# Shaping a nanobody against an acyl carrier protein

The target is an acyl carrier protein from Alphaproteobacteria. The binding site combines a partly acidic helical surface with neighboring loops.

Target sequence: MTGRTTVIDIANGVREVIEYHLGAAKAGMTEDARLTDLGADSIDLYELVMSLEEKFNINIDDRDAQRLTTVGDTIEFIKSRLS

Starting nanobody: QVQLQESGGGLVQAGGSLRLSCAASGNIDLIKNVGWYRQAPGKERELVASIKPSGITNYADSVKGRFTISRDNAKNTVYLQMNSLKPEDTAVYYCAARLSLLLVRLAGVVDNLVYWGQGTQVTVSS

Predicted starting complex, target first:
């Protein structure tokens, strides 16, 4: 399937990246869950951004990265950059 | 490269306990977290618990209060203490080590970012 940019694919892809970097179970990743409450430290957040850039082939500058507070914020940001 | 050696699986009666071990060797300074996953027949592999080198842990809701993940940094070994086992805990349990993308790139190593153990069977009889 060439359309890896569907809404469901984006949300699943973001949760996979978060699980990778934070070790948090996907079932606990509600949209309002804060990345820091899932165990993110500053290095995790930096690496999370790098992984999202690679996975979705996008650029995330420091200003945008500061807006990625929750799982939902992250999903919505990726959606906005791929639309 | 990272090598993982799992041990501690087996057959146990419901209500019993087992402790799984995952010993890591190789480029272990690159590891950003270690997790235990499980896969029951006909089901997808699911994360059970994870631990960072700092000691921060996460658990699936289905095992909270019964399972405890811990790390012995001197032995480079991660443990999963499984108490109050139920038949629905029956699965192959895998440990996985996930490497830091930043540290792998800074070290100049061409490496996989995730390594899996071979799995250990846990069977809980009623």
């Amino acid at each position: 399937m060439t359309g890896r940019t569907t809404v469901i694919d984006i949300a699943n892809g973001v949760r996979e990246v978060i699980e990778y970097h934070l070790g948090a179970a996907k079932a606990g990743m509600t949209e309002d869950a804060r990345l820091t409450d899932l165990g993110a430290d500053s290095i995790d957040l930096y690496e999370l951004v790098m992984s999202l850039e690679e996975k979705f082939n996008i650029n995330i500058d420091d200003r945008d990265a500061q807006r990625l507070t929750t799982v939902g914020d992250t999903i919505e940001f990726i959606k906005s950059r791929l639309s | 490269q990272v090598q993982l050696q799992e041990s501690g699986g087996g057959l146990v009666q419901a209500g019993g306990s087992l402790r799984l071990s995952c010993a890591a060797s190789g480029n272990i300074d690159l590891i950003k977290n270690v997790g235990w996953y499980r896969q029951a027949p006909g089901k997808e592999r699911e994360l059970v618990a994870s631990i960072k080198p700092s000691g921060i842990t996460n658990y699936a809701d289905s095992v909270k209060g019964r399972f405890t993940i811990s790390r012995d940094n001197a032995k480079n070994t991660v443990y999963l203490q499984m108490n109050s086992l139920k038949p629905e805990d029956t699965a192959v349990y895998y440990c996985a080590a996930r490497l830091s993308l930043l540290l792998v790139r800074l070290a100049g190593v061409v490496d996989n970012l995730v390594y899996w153990g071979q799995g250990t069977q846990v069977t809980v009889s009623s």

On the target, the site includes helical residues E19, Y20, H21, L22, L38, D44, Y46, E47, M50 and S51, and loop residues G23, A24, A25, G39 and D41. Numbering is sequential along each chain, with no antibody scheme.

Every structure and change in binding described here is predicted by computation, not measured. Each variant makes replacements in the running best, mostly within the nanobody's binding loops, CDR1, CDR2 and CDR3.

## 1. R98→K + L101→V

Q: The starting nanobody has no reliable pose, so its contacts are unknown. What comes of trimming two CDR3 side chains while keeping their chemical character?

A: The variant is predicted to bind far more tightly and becomes the running best. K98 rests against target Y20, and the V101 backbone hydrogen-bonds to target E47. Smaller side chains may let the loop settle, though neither replacement can claim sole credit.

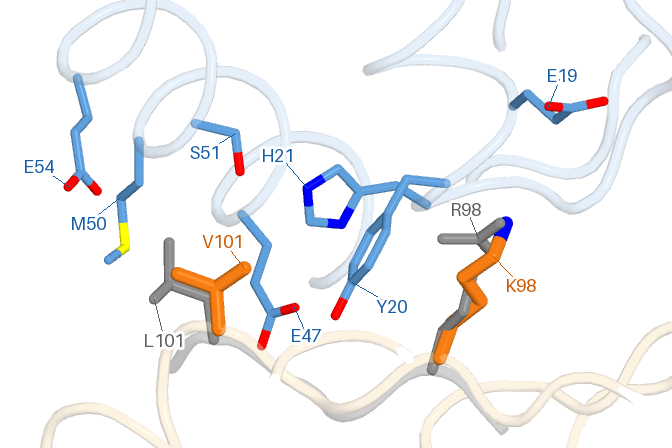
R98→K and L101→V near target Y20, E47 and M50, with old side chains gray, new ones orange and target residues blue. These views use one predicted model apiece and draw its polar contacts as dashes; the discussion ignores those that don't recur across predictions.

## 2. N58→D + L102→D

Q: N58 in CDR2 hydrogen-bonds to the target's L22 backbone and touches its G23. L102 in CDR3 lies against target Y46, E47 and M50, its backbone bonding to E47. What if both become aspartate?

A: Binding is predicted to be much weaker, with no dependable pose. The added negative charges may be repelled by this acidic surface.

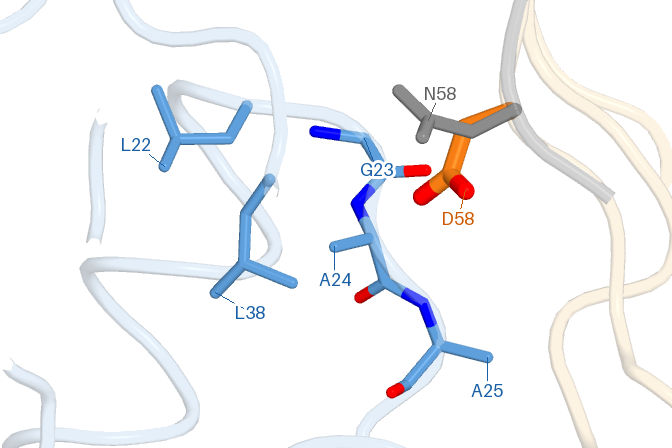
N58→D, overlaid on the earlier pose, beside target L22, G23 and L38.

## 3. V34→M + K98→Y + V101→L

Q: V34 in CDR1 has no lasting contact, K98 touches target Y20, and the V101 backbone bonds to target E47. How do three bulkier residues fare?

A: They are expected to hurt. Y98 still meets target Y20, L101 reaches target M50, and binder N33 and Y37 gain hydrogen bonds. However, binder V114 loses target Y20, perhaps through crowding around that ring.

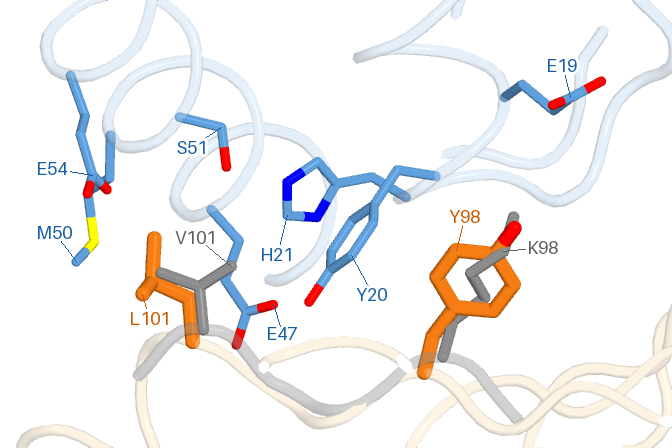
K98→Y and V101→L near target Y20, E47 and M50.

## 4. S50→G + L99→I

Q: S50 in CDR2 touches target G23 and hydrogen-bonds to its backbone, while the L99 backbone in CDR3 bonds to target Y20. What do glycine and isoleucine do here?

A: The pair is predicted to impair binding severely, leaving no reliable pose. Glycine removes the bonding hydroxyl, and isoleucine branches beside the backbone, so either could be responsible.

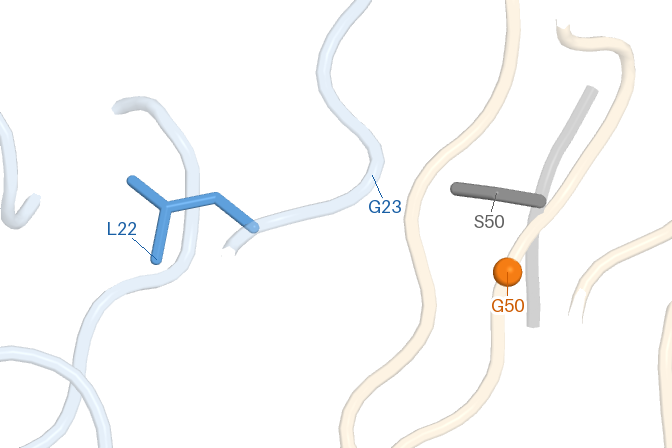
S50→G beside target L22 and G23.

## 5. N58→L + V101→T + V114→G

Q: N58 bonds to target L22, the V101 backbone bonds to target E47, and V114 in CDR3 leans on target Y20. What if the first two change polarity and the third loses its side chain?

A: The combination is computed to be highly unfavorable, and its placement is uncertain. Losing both the amide at 58 and the packing at 114 is a plausible cause.

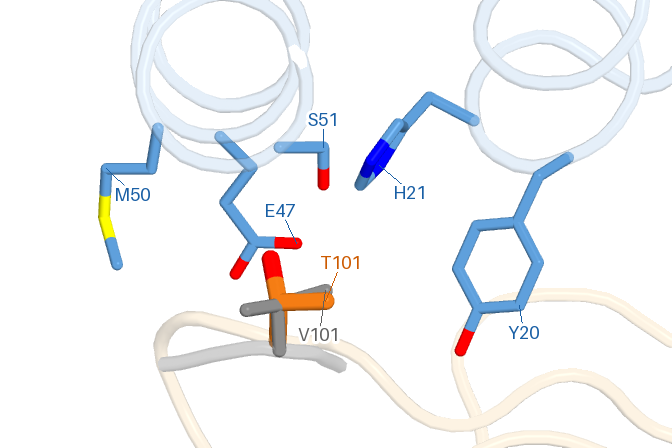
V101→T, overlaid on the earlier pose, near target H21, E47 and M50.

## 6. V101→L + L113→S

Q: V101 bonds through its backbone to target E47. L113 in CDR3 does likewise to target Y20, which it also touches. Does enlarging one and shrinking the other matter?

A: Predicted binding is about the same, and the running best stands. Both backbone bonds survive, which may explain the tolerance. L101 gains target H21, while binder R105 loses its contact with target M50 and its salt bridge to target E54.

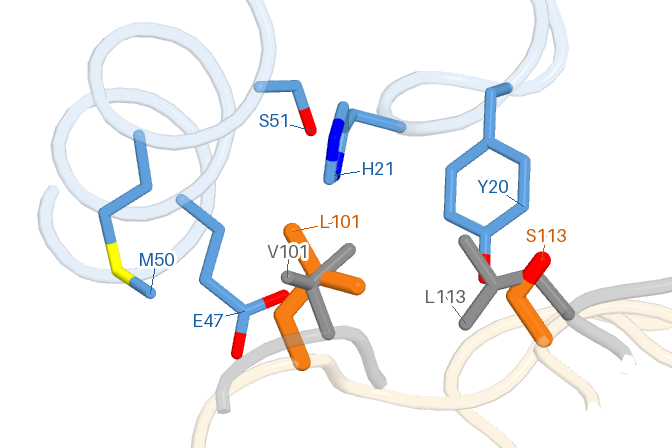
V101→L and L113→S near target Y20, H21 and E47.

## 7. L99→V + S100→G

Q: The L99 backbone bonds to target Y20, and its neighbor S100 hydrogen-bonds to target E47. What happens when both get smaller?

A: This variant is predicted to bind far worse and finds no convincing pose. Glycine removes a hydroxyl suited to a carboxylate and may loosen CDR3, while valine's branching could also distort the loop.

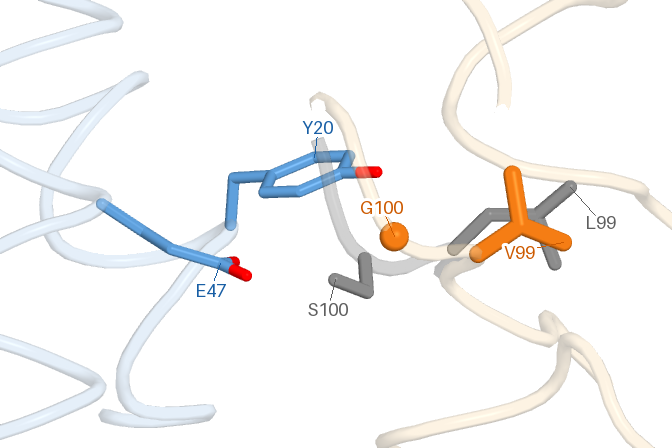
L99→V and S100→G, overlaid on the earlier pose, with target Y20 and E47.

## 8. L99→K + L113→D

Q: Both leucines make backbone bonds to target Y20, and L113 also presses against it. What does a pair of opposite charges do?

A: It is expected to hurt greatly. No trustworthy pose emerges, but charged groups may be costly to shield from water beside the aromatic ring.

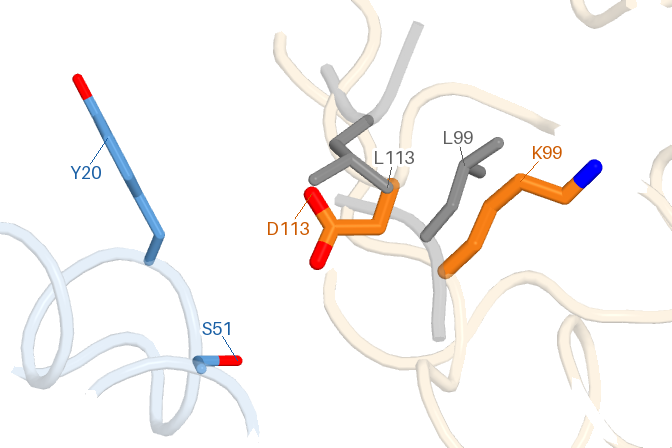
L99→K and L113→D near target Y20 and S51.

## 9. K32→P + K98→L + L102→F

Q: K32 in CDR1 forms salt bridges with target D44 and E47 and hydrogen-bonds to target H21. K98 touches target Y20, and L102 meets target Y46, E47 and M50. How does a more hydrophobic trio compare?

A: It is predicted to bind much more weakly, with no settled pose. Losing the salt bridges is a likely contributor, although the other replacements may share the blame.

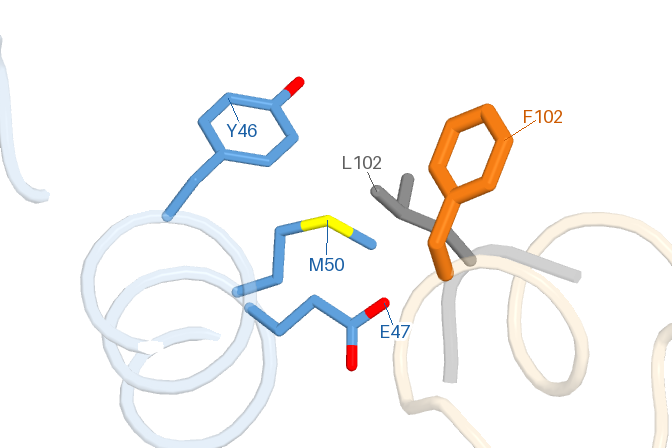
L102→F, overlaid on the earlier pose, beside target Y46, E47 and M50.

## 10. N33→Y + L99→M + L102→E

Q: N33 in CDR1 bonds to the backbone of target Y20, L99 bonds to that residue through its own backbone, and L102 covers target Y46, E47 and M50. What follows from adding a ring, a flexible chain and an acid?

A: Together they are predicted to improve binding, giving a new running best. Y33 lies along target Y20 through G23 and bonds to the target's E19 and Y20 backbones. M99 has no persistent contact here, while E102 keeps the backbone bond and touches target I43 and E47. Binder N58 shifts its bond from target L22 to A25. The broader contact at 33 may drive the gain, but it is not tested alone.

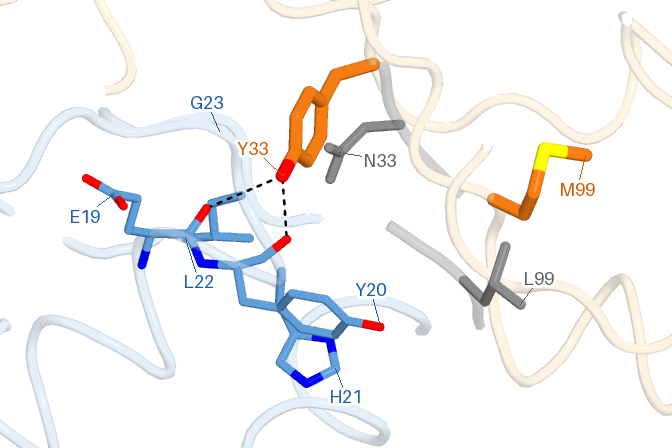
N33→Y and L99→M near target E19 through G23.

## 11. Y33→R + N58→S

Q: Y33 spans target E19 through G23, while N58 touches target A24 and bonds to the target's A25 backbone. How do arginine and serine perform?

A: They are computed to be strongly unfavorable, and no clear pose remains. Serine may fall short of the target's backbone, and arginine may fit poorly where the ring sits.

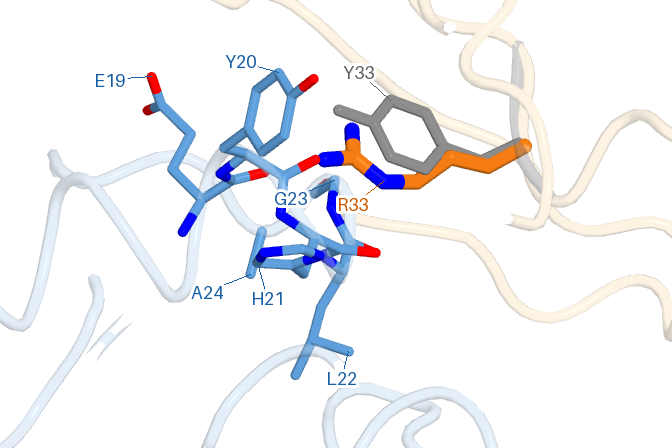
Y33→R, overlaid on the earlier pose, near target E19 through A24.

## 12. Y33→L + P53→T + E102→L

Q: Y33 has the same broad footprint, P53 in CDR2 has no lasting contact, and E102 touches target I43 and E47. What do two leucines and a threonine bring?

A: The variant is predicted to bind better and becomes the running best. L33 touches only target G23, T53 makes no stable contact, and L102 retains packing and a backbone bond with target E47. The binder's framework Y37 now touches and hydrogen-bonds to target E19, and binder K52 bonds to the target's G39 backbone. A reseated interface, or one less acid beside target E47, could explain the gain.

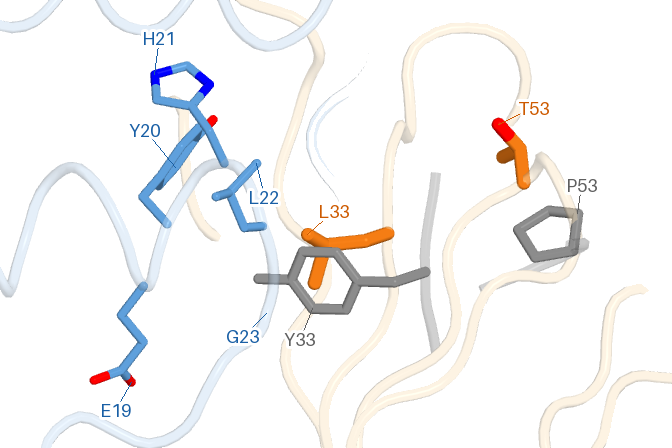
Y33→L and P53→T with target E19 through G23.

## 13. M99→L + D111→P

Q: In this running best, the M99 backbone bonds to target Y20, while D111 in CDR3 has no regular partner on the target. Do leucine and proline change anything?

A: Predicted binding is essentially unchanged, and neither is kept. L99 preserves the backbone bond, suggesting that leucine and methionine serve similarly. Binder L33 gains target L22, while binder L47 loses target A25.

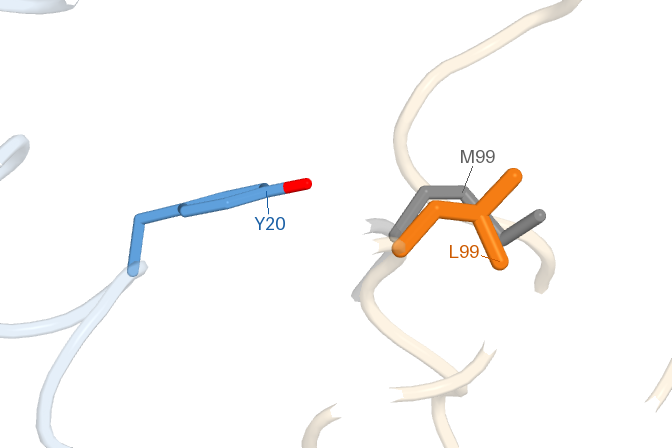
M99→L beside target Y20.

## 14. I56→G + M99→L + V109→L

Q: I56 in CDR2 grazes target G39, the M99 backbone bonds to target Y20, and V109 in CDR3 has no sustained contact. What does replacing all three do?

A: The effect is computed to be neutral, so the running best stays. L99 keeps its bond, and binder L33 again reaches target L22. G56 and L109 make no lasting contact, probably because they are peripheral.

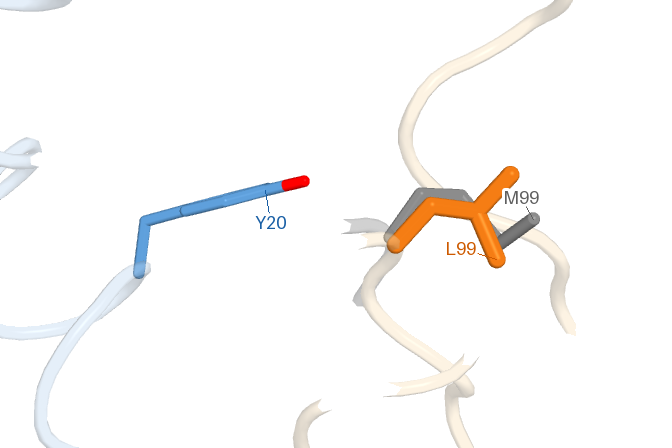
M99→L next to target Y20.

## 15. I56→L + L102→F

Q: I56 brushes target G39, and L102 both touches target E47 and bonds to it through the backbone. What about an isomer at 56 and a ring at 102?

A: The variant is predicted to bind far worse. L56 packs against target G39 and F102 adds target Y46, but binder N58 loses its bond to the target's L38 backbone. The new side chains may displace the binder, although the contacts hardly explain so large a drop.

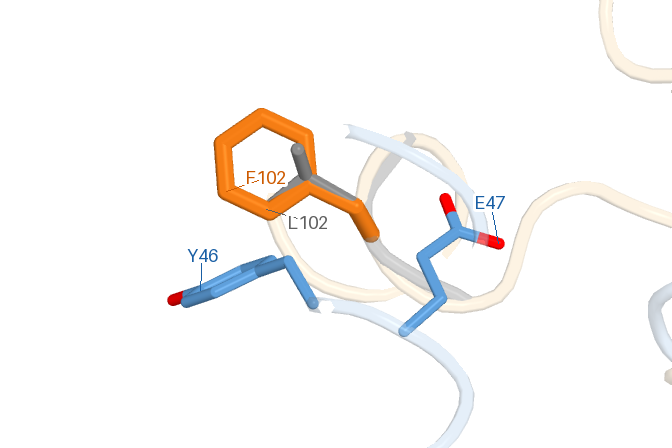
L102→F beside target Y46 and E47.

## 16. M99→L + V101→L

Q: The backbones of M99 and V101 bond to target Y20 and E47, respectively. What if both return to leucine?

A: The return is expected to hurt. Both backbone bonds persist, L101 adds packing with target E47 and M50, and other contacts appear, but binder Y37 loses its hydrogen bond to target E19. Since M99→L appears in two neutral variants, L101 is the likelier cause, though variant 6 suggests that its cost depends on context.

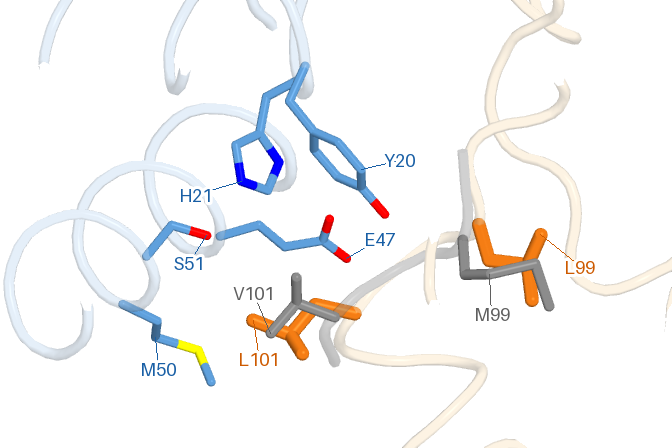
M99→L and V101→L near target Y20, E47 and M50.

## What this target wants from a binder

Variant 12 is the overall best, carrying N33→L + P53→T + R98→K + L99→M + L101→V relative to the start. It is predicted to bind far more tightly than the starting nanobody, with moderate confidence in the modelled interface.

Final sequence: QVQLQESGGGLVQAGGSLRLSCAASGNIDLIKLVGWYRQAPGKERELVASIKTSGITNYADSVKGRFTISRDNAKNTVYLQMNSLKPEDTAVYYCAAKMSVLLVRLAGVVDNLVYWGQGTQVTVSS

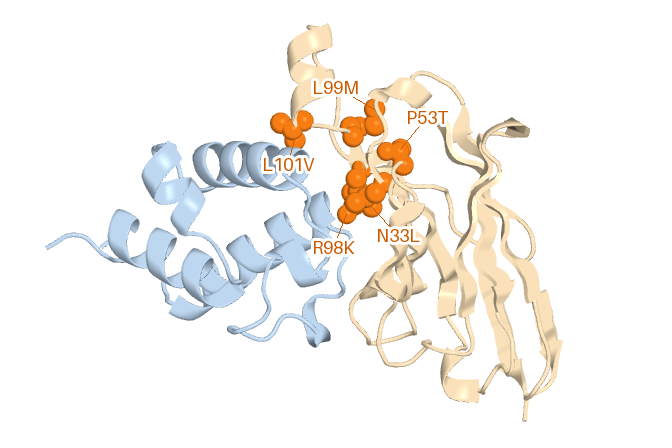
The final complex, with the target pale blue, the binder pale orange and side chains that differ from the start as orange spheres.

The predictions favor a binder that surrounds target Y20 with K98, L113 and V114, and offers target E47 hydrogen bonds from S100 and the backbones of 101 and 102. Binder K32 and K52 supply positive charge near target D44, with K32 also reaching target E47. The small polar binder residues S50 and N58 bond to the target's backbone, while framework Y37 and L47 meet target E19.

Within the binder, the favored side chains are uncharged leucine or tyrosine at 33, lysine at 98, methionine or leucine at 99, compact valine at 101 and leucine at 102, where glutamate is also tolerated. Positions 109 and 111 appear permissive.

The predictions disfavor variants that remove K32 or N58, put glycine at 50, 100 or 114, place valine or isoleucine at 99, charge 99 and 113, or introduce phenylalanine at 102. Because the replacements come in groups, each of these individual preferences remains an inference.